Side-chain preferences of a minibinder against the SurA PpiC domain

The surface this binder covers lies on the PpiC domain of the chaperone SurA from Pseudoalteromonas translucida. Two helices and a strand contribute a largely hydrophobic patch, and the neighboring loops offer aliphatic side chains, a glutamate and exposed backbone. The binder has 94 residues and meets this surface with its third and fourth helices.

Target sequence: TTETRSRHILIKPSIILSEEKARSMLAGFVKDLRADKADFAKLAKEYSEDPGSALKGGEYDWADPTSYVPAFRDTLLSLKQNEISEPFRSQFGWHIVQLLD

Starting binder sequence: SENERKLAALIKIIEKKAREAGVSEIDVADMARSVLAGYNEGVKKGVSAEDVVALIKEYADVIANGDLSASEIITVVAGLIRKIKIIILVKKNQ

Predicted starting complex, target first:
């Protein structure tokens, strides 16, 4: 019942964008973000395929994480504050997520 | 070329369905322009024309086969433009 604030980027595989390429693109983002060579909000605005959060820099405001799909919830709850996950798969595609406050 | 003829046909399908759903002529023109620009940019950046056409066909098929509202069609086309940007970035990283 503890609320979290997070942000994420979603990349959906498709007929011309394989599972591995989607994952690899996100892995590249993680590398750049951890090196402080990229801006999470800018990457989300430009590339995230989650229409509900992309224009907000990928942000999901304070919410109960039990409302999220299992893969996202479980990944988010495994993170330390400000930690960015490795890429992970849900029914929607490949994600990276960062736990904010 | 064959890919350019296919592209033109796909844009016509999107335009026809958008008009039928009540999308304004300004937004229909913007959709068509954006899809064409996306194709041209993808090819310029080294994505094969065949791949860009296949992607556009995937989204055009959703529009053609669905009973989508005007706002849903606008959203599908916006999603297509974003997906083209994604495949361009993937190509750059190769």
């Amino acid at each position: 019942t503890t609320e979290t604030r997070s942000r994420h980027i979603l990349i959906k595989p498709s007929i011309i964008l394989s599972e591995e390429k989607a994952r690899s693109m996100l892995a590249g983002f993680v590398k750049d973000l951890r090196a402080d060579k990229a801006d999470f909000a800018k990457l989300a605005k430009e590339y995230s395929e989650d229409p509900g959060s992309a224009l907000k820099g990928g942000e999901y405001d304070w919410a109960d994480p039990t409302s999220y799909v299992p893969a996202f919830r479980d990944t988010l709850l495994s993170l330390k504050q400000n930690e960015i996950s490795e890429p992970f798969r849900s029914q929607f595609g490949w994600h990276i997520v960062q736990l904010l406050d | 070329s064959e890919n350019e003829r296919k592209l033109a046909a796909l844009i016509k399908i999107i335009e026809k369905k958008a008009r039928e759903a009540g999308v304004s002529e300004i937004d229909v023109a913007d959709m068509a322009r954006s899809v064409l620009a996306g194709y041209n940019e993808g090819v310029k950046k080294g994505v094969s024309a065949e791949d860009v056409v296949a992607l556009i066909k995937e989204y055009a098929d959703v529009i053609a086969n669905g009973d989508l509202s005007a706002s849903e069609i606008i959203t599908v086309v916006a999603g297509l433009i974003r997906k083209i940007k994604i495949i361009i970035l993937v190509k750059k990283n190769q």

None of these binders has been made or assayed, so every structure and outcome here is computed. Each mutant is compared with the parent sequence, meaning the best design up to that point, and all mutations are in the binder.

1. We begin with Lys83 to Asn, in helix 4. The lysine hydrogen-bonds to the backbone of target Lys12 and forms a salt bridge with target Glu49. Engineered into the parent sequence, the mutation is predicted to loosen binding greatly, and it is dropped. The mutant has no reliable placement on the target. Asparagine is polar, but probably too short to reach these partners.

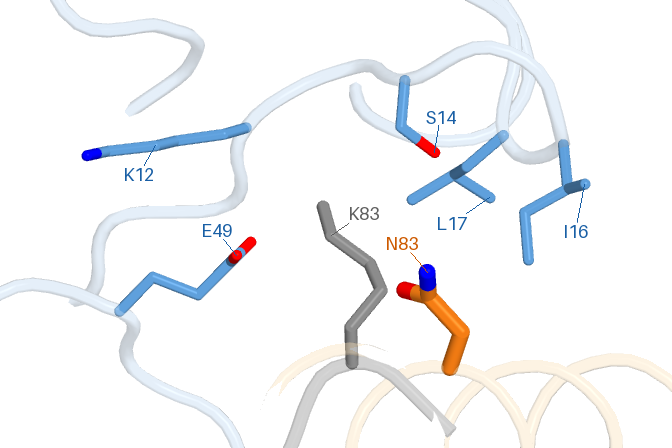
Lys83 to Asn, with the old side chain in gray, the new one in orange and target residues, including Lys12, Ser14 and Glu49, in blue. Only one of the repeated predictions is pictured each time, with dashes for its possible hydrogen bonds; only those that persist from model to model count as bonds in the text.

2. Asp51 to Lys changes a helix 3 residue that rests against target Ile16. This mutant is expected to associate less readily than the parent sequence, so Asp51 stays. Its bound geometry is uncertain, and either the longer side chain or the reversed charge could be responsible.

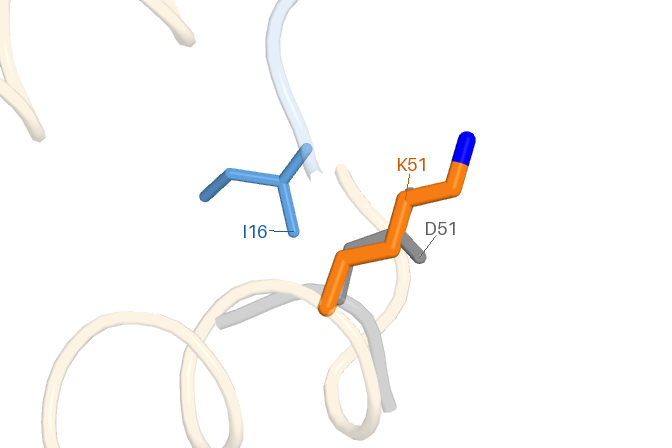
Asp51 to Lys beside target Ile16.

3. Leu55 to Pro lies one turn further along helix 3, where the leucine also contacts target Ile16. The predicted effect on binding is strongly unfavorable, and the leucine is retained. No well-defined complex emerges. Proline lacks the amide hydrogen a helix needs, so it likely distorts helix 3 as well as removing a hydrophobic contact.

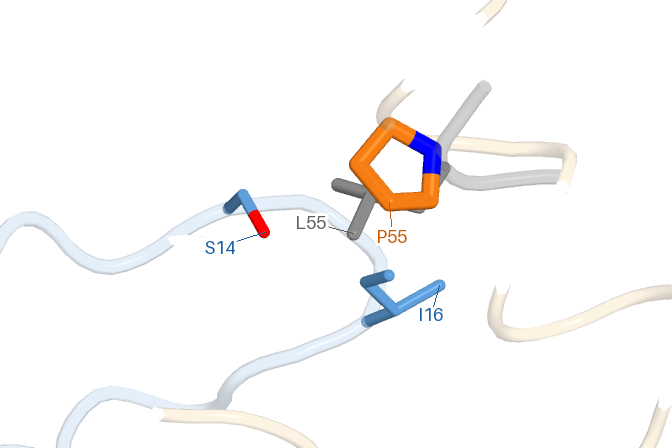
Leu55 to Pro with target Ser14 and Ile16.

4. Leu89 to Tyr alters the helix 4 residue lying against target Met25, Phe29 and Tyr47. The result is modelled as a far tighter binder and becomes the parent sequence. Tyrosine has the same partners as leucine, which suggests a better fit to the same patch: a broad ring suits a surface made of methionine and aromatic side chains.

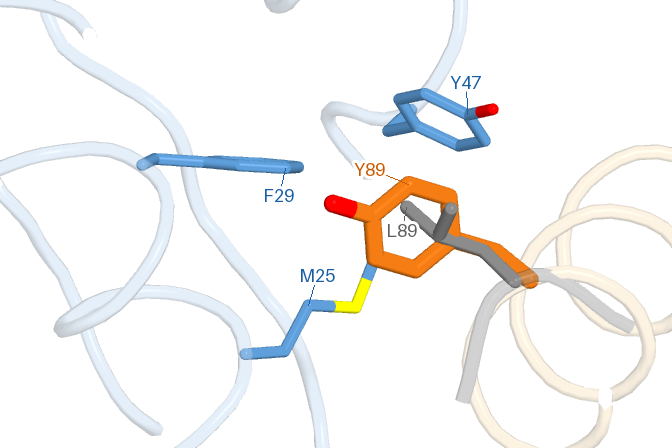
Leu89 to Tyr with target Met25, Phe29 and Tyr47.

5. This mutant combines Leu55 to Phe with Arg82 to Met. Leu55 touches target Ile16, while Arg82, in helix 4, hydrogen-bonds to the target backbone at Lys45, Glu46 and Ser48 and leans on Tyr47 and Glu49. Together the mutations greatly weaken predicted binding, and neither is kept. No dependable pose is found. Methionine cannot donate hydrogen bonds to the carbonyls at the end of that target helix, a plausible cause, though the bulkier phenylalanine may also contribute.

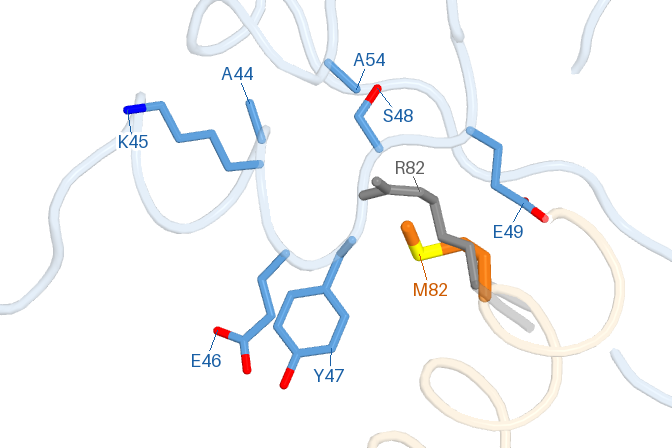
Arg82 to Met with the target stretch from Ala44 to Glu49.

6. Ile86 to Arg comes with Tyr89 to Phe, both in helix 4. Ile86 sits against target Ile11, Met25, Tyr47 and Glu49, and Tyr89 covers target Met25, Phe29 and Tyr47. The double mutant is predicted to associate far less readily than the parent sequence and is set aside. It cannot be placed with confidence. I suspect the cost of putting a charge into mostly nonpolar surroundings, but the two mutations are not separated here.

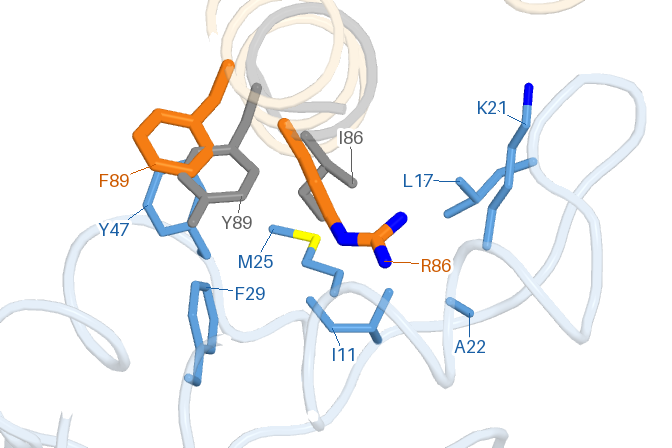
Ile86 to Arg and Tyr89 to Phe, laid onto the parent's pose, with target residues including Ile11, Met25, Phe29 and Tyr47.

7. Lys83 to Tyr replaces the lysine that spans the target's Lys12 backbone and Glu49. The computed effect on binding is highly unfavorable, so the parent sequence stands. There is no trustworthy complex to inspect, but a rigid ring may be unable to fit where a slender, flexible chain does.

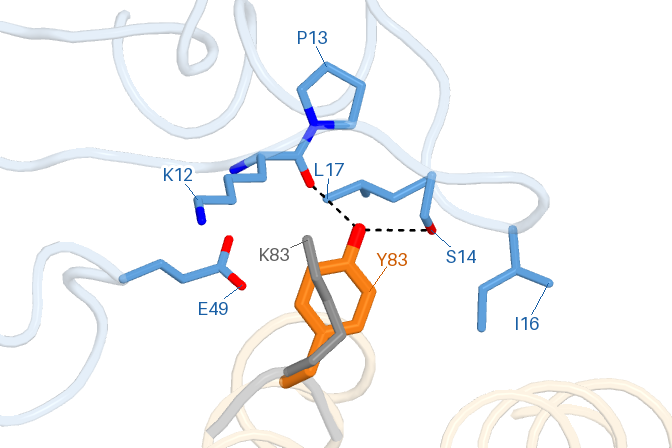
Lys83 to Tyr near target Lys12, Pro13, Ser14 and Glu49.

8. Lys83 to Gln changes the same lysine, with its hydrogen bond to target Lys12 and salt bridge to target Glu49. The mutant is predicted to be about as tight a binder as the parent sequence, which remains unchanged. Glutamine keeps the backbone bond and hydrogen-bonds to target Ser14 and Glu49, while binder Glu58 gains a bond to the backbone of target Ile15. The charge thus seems dispensable if a flexible polar side chain has enough reach.

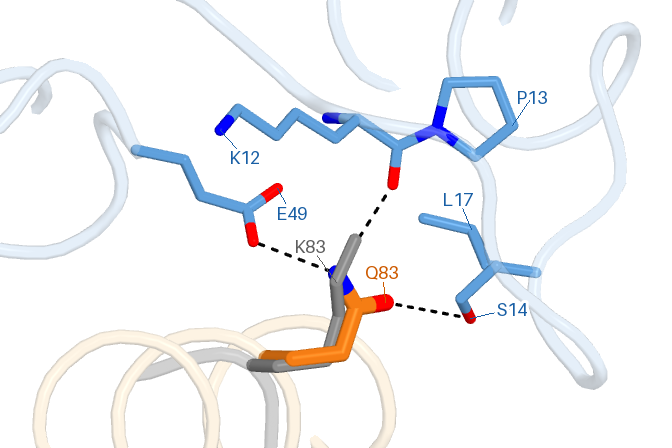
Lys83 to Gln near target Lys12, Ser14 and Glu49.

9. Lys6 to Arg, in helix 1, is paired with Met31 to Ile, in helix 2. Neither original residue makes a persistent contact with the target. Introduced into the parent sequence, the mutations roughly preserve predicted binding and are not adopted. The new side chains also stay off the target, presumably the reason so little changes.

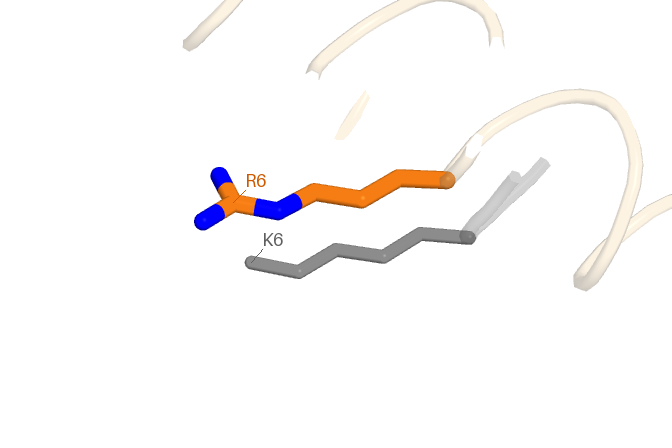
Lys6 to Arg, with no target residue close enough to be drawn.

10. Here Arg82 to Lys accompanies Lys83 to Gln. Arg82 bonds to the target backbone at Lys45, Glu46 and Ser48, and Lys83 engages target Lys12 and Glu49. This mutant is expected to associate more readily, and both mutations enter the parent sequence. Lys82 keeps the bonds to target Lys45 and Ser48 and lies along Glu46 and Tyr47. Gln83 bonds to target Lys12, Ser14 and Glu49, and binder Glu58 again reaches target Ile15. Since the glutamine alone is neutral, the gain appears to come from Lys82, at least alongside Gln83, though the contacts do not show why.

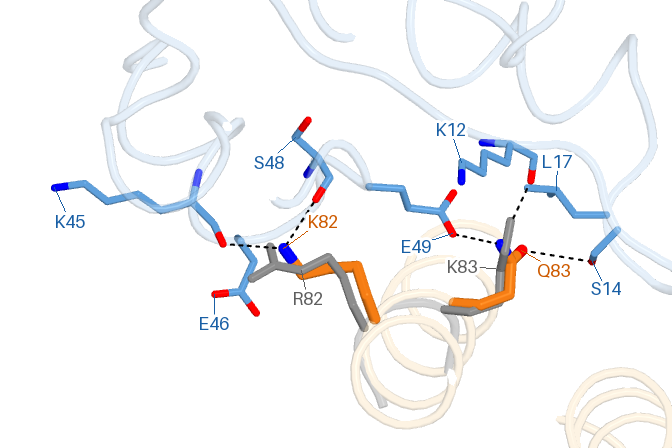
Arg82 to Lys and Lys83 to Gln with target residues including Lys12, Ser14, Lys45, Ser48 and Glu49.

11. Ile86 to Phe changes a residue that now contacts target Ile11, Met25 and Glu49. Its predicted effect on binding is very unfavorable, and isoleucine stays. The mutant finds no convincing pose. Hydrophobicity alone is apparently insufficient, and the ring is probably too large for the space.

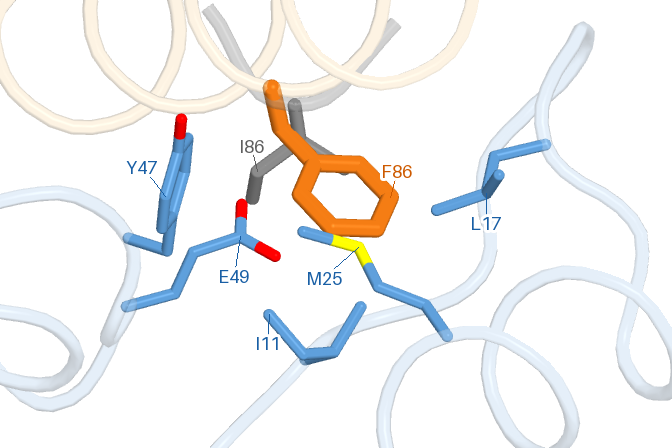
Ile86 to Phe, laid onto the parent's pose, with target Ile11, Leu17, Met25, Tyr47 and Glu49.

12. Tyr59 to His is combined with Tyr89 to Phe. Tyr59, in helix 3, only grazes target Glu49, whereas Tyr89 lies on target Met25, Phe29 and Tyr47. The result is computed to be a looser binder than the parent sequence, so both tyrosines remain. His59 makes no lasting contact and Phe89 keeps the same partners. Elsewhere, hydrogen bonds are lost from binder Glu58 to target Ile15 and from binder Gln83 to target Lys12 and Ser14. Either mutation could be behind this.

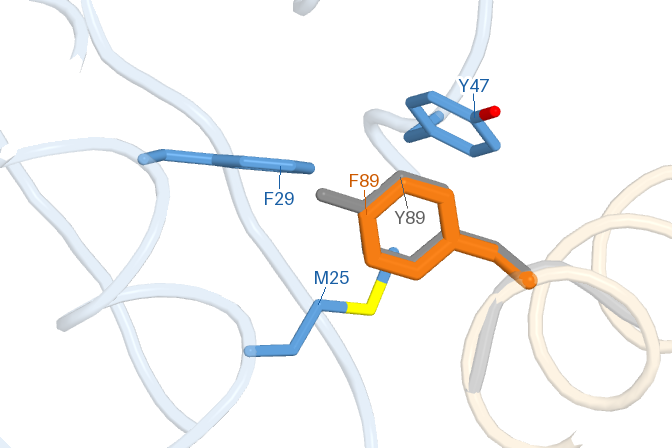
Tyr89 to Phe with target Met25, Phe29 and Tyr47.

13. Asp51 to Arg returns to the aspartate beside target Ile16. Built into the parent sequence, the mutation sharply loosens modelled binding and is discarded. Arginine still touches Ile16 and even bonds to its backbone, but binder Glu58 loses its bond to target Ile15, and packing shifts around target Ser14 and Leu17. The longer side chain may disturb how the binder sits on this loop.

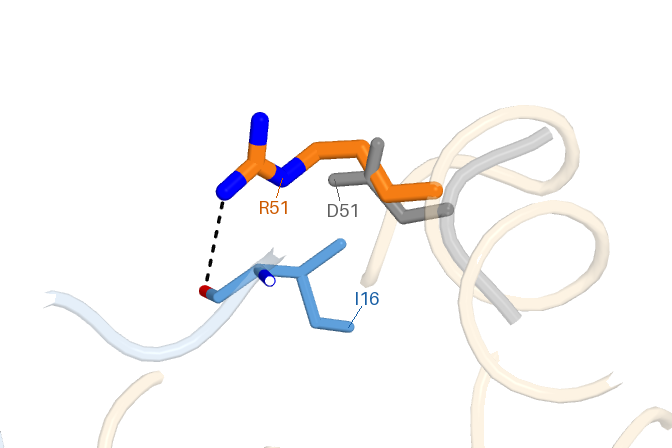
Asp51 to Arg beside target Ile16.

14. Val90 to Glu falls late in helix 4, where the valine rests on target Lys21. The mutant is predicted to associate much less readily, and valine is kept. Glutamate touches target Leu17 and Lys21 but forms no salt bridge with the lysine. It likely pays for partly burying a carboxylate and gets little in return.

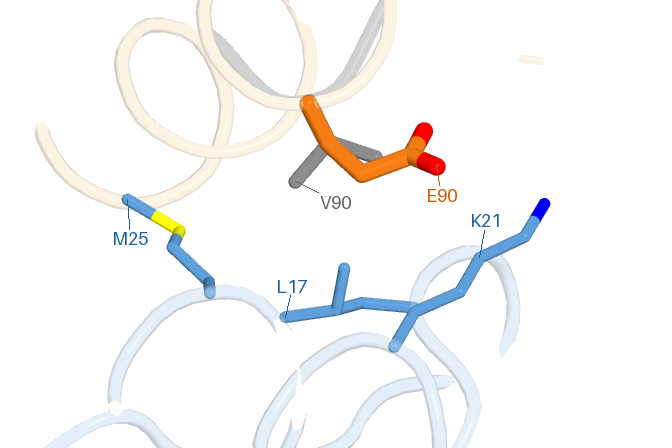
Val90 to Glu with target Leu17, Lys21 and Met25.

15. Ile86 to Thr replaces the side chain seated against target Ile11, Met25 and Glu49. The expected effect on binding is strongly unfavorable, leaving the parent sequence as it is. Threonine contacts target Leu17 and Met25 but no longer Ile11 or Glu49, while binder Thr75 picks up target Pro51. Although branched like isoleucine, threonine is probably too small and polar to fill this site.

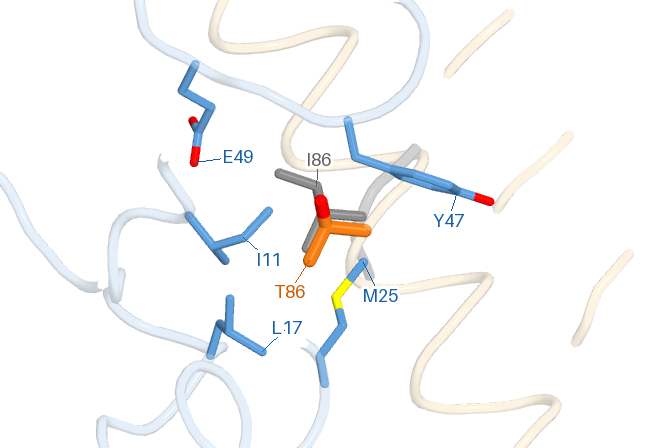
Ile86 to Thr with target Ile11, Leu17, Met25, Tyr47 and Glu49.

16. Tyr89 to Val exchanges the ring that covers target Met25, Phe29 and Tyr47. This gives a far looser predicted binder, and tyrosine stays. Valine reaches Met25 and Tyr47 but misses Phe29, suggesting that it leaves too much of the patch uncovered. A new salt bridge between binder Lys85 and target Glu46 does not make up the difference.

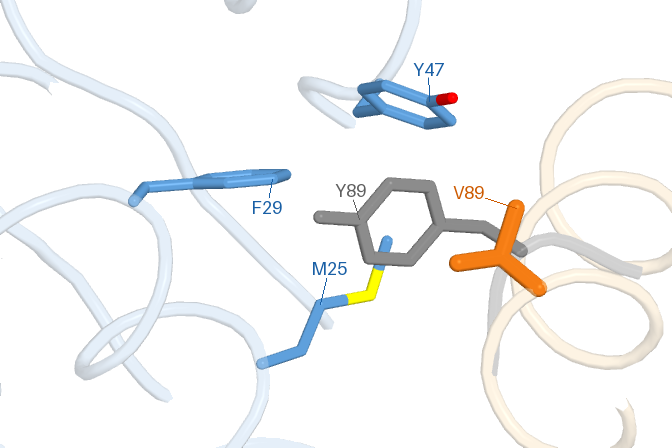
Tyr89 to Val with target Met25, Phe29 and Tyr47.

17. Val47 to Ile is in a binder loop, where the valine has no consistent contact with the target. The mutation is predicted to tighten binding and joins the parent sequence. The isoleucine just brushes target Ile16, while binder Ala54 gains contact with target Ile15 and binder Lys85 with target Tyr47. With so light a direct contact, the benefit may come from a small adjustment in how the helices sit.

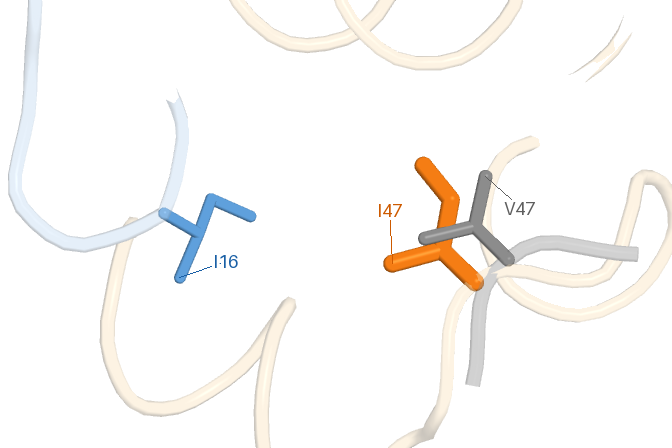
Val47 to Ile near target Ile16.

18. Asp51 to Trp again changes the helix 3 neighbor of target Ile16. The mutant is expected to associate far less readily than the parent sequence and is not retained. Tryptophan still lies against Ile16, but the bond from binder Glu58 to target Ile15 disappears, as it does with arginine. Lysine, arginine and tryptophan all add bulk and remove a negative charge, and either feature could explain their results.

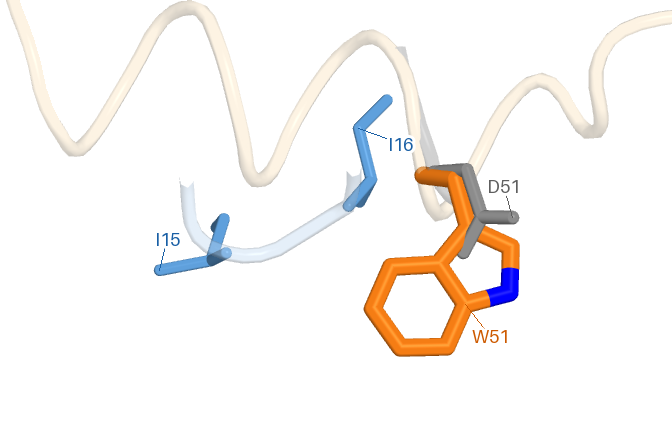
Asp51 to Trp with target Ile15 and Ile16.

The best design of the series carries Val47 to Ile, Arg82 to Lys, Lys83 to Gln and Leu89 to Tyr. It is predicted to bind far better than the starting sequence, and its interface is modelled with confidence.

Final binder sequence: SENERKLAALIKIIEKKAREAGVSEIDVADMARSVLAGYNEGVKKGISAEDVVALIKEYADVIANGDLSASEIITVVAGLIKQIKIIIYVKKNQ

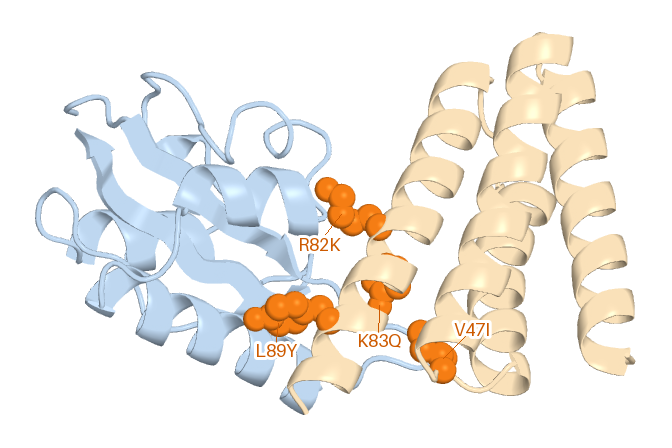
The whole final complex, with the target in pale blue, the binder in pale orange and the side chains that differ from the start as orange spheres.

Against this target, the predictions favor a binder whose helix 4 closely matches the hydrophobic patch. Position 89 does best with tyrosine across target Met25, Phe29 and Tyr47; leucine and valine are much poorer, and phenylalanine is never assessed alone. Position 86 favors isoleucine against target Ile11 and Met25, over both a larger ring and a smaller polar group. At position 90, nonpolar valine is preferred to glutamate despite the nearby target Lys21.

Beside that patch, the predictions favor flexible hydrogen-bond donors that can reach the target's backbone. The best pairing is lysine at 82, bonding to target Lys45 and Ser48, with glutamine at 83, bonding to target Lys12, Ser14 and Glu49. The target's Ile15 and Ile16 loop is best served by binder Asp51, Ala54, Leu55 and Glu58, with isoleucine at binder position 47 at the edge. The changes to avoid, on this computed evidence, are large side chains in place of Asp51, proline at 55, a short or aromatic residue at 83, and charge among the hydrophobic contacts. Removing the donor at 82 is probably costly too, although that is seen only in a double mutant.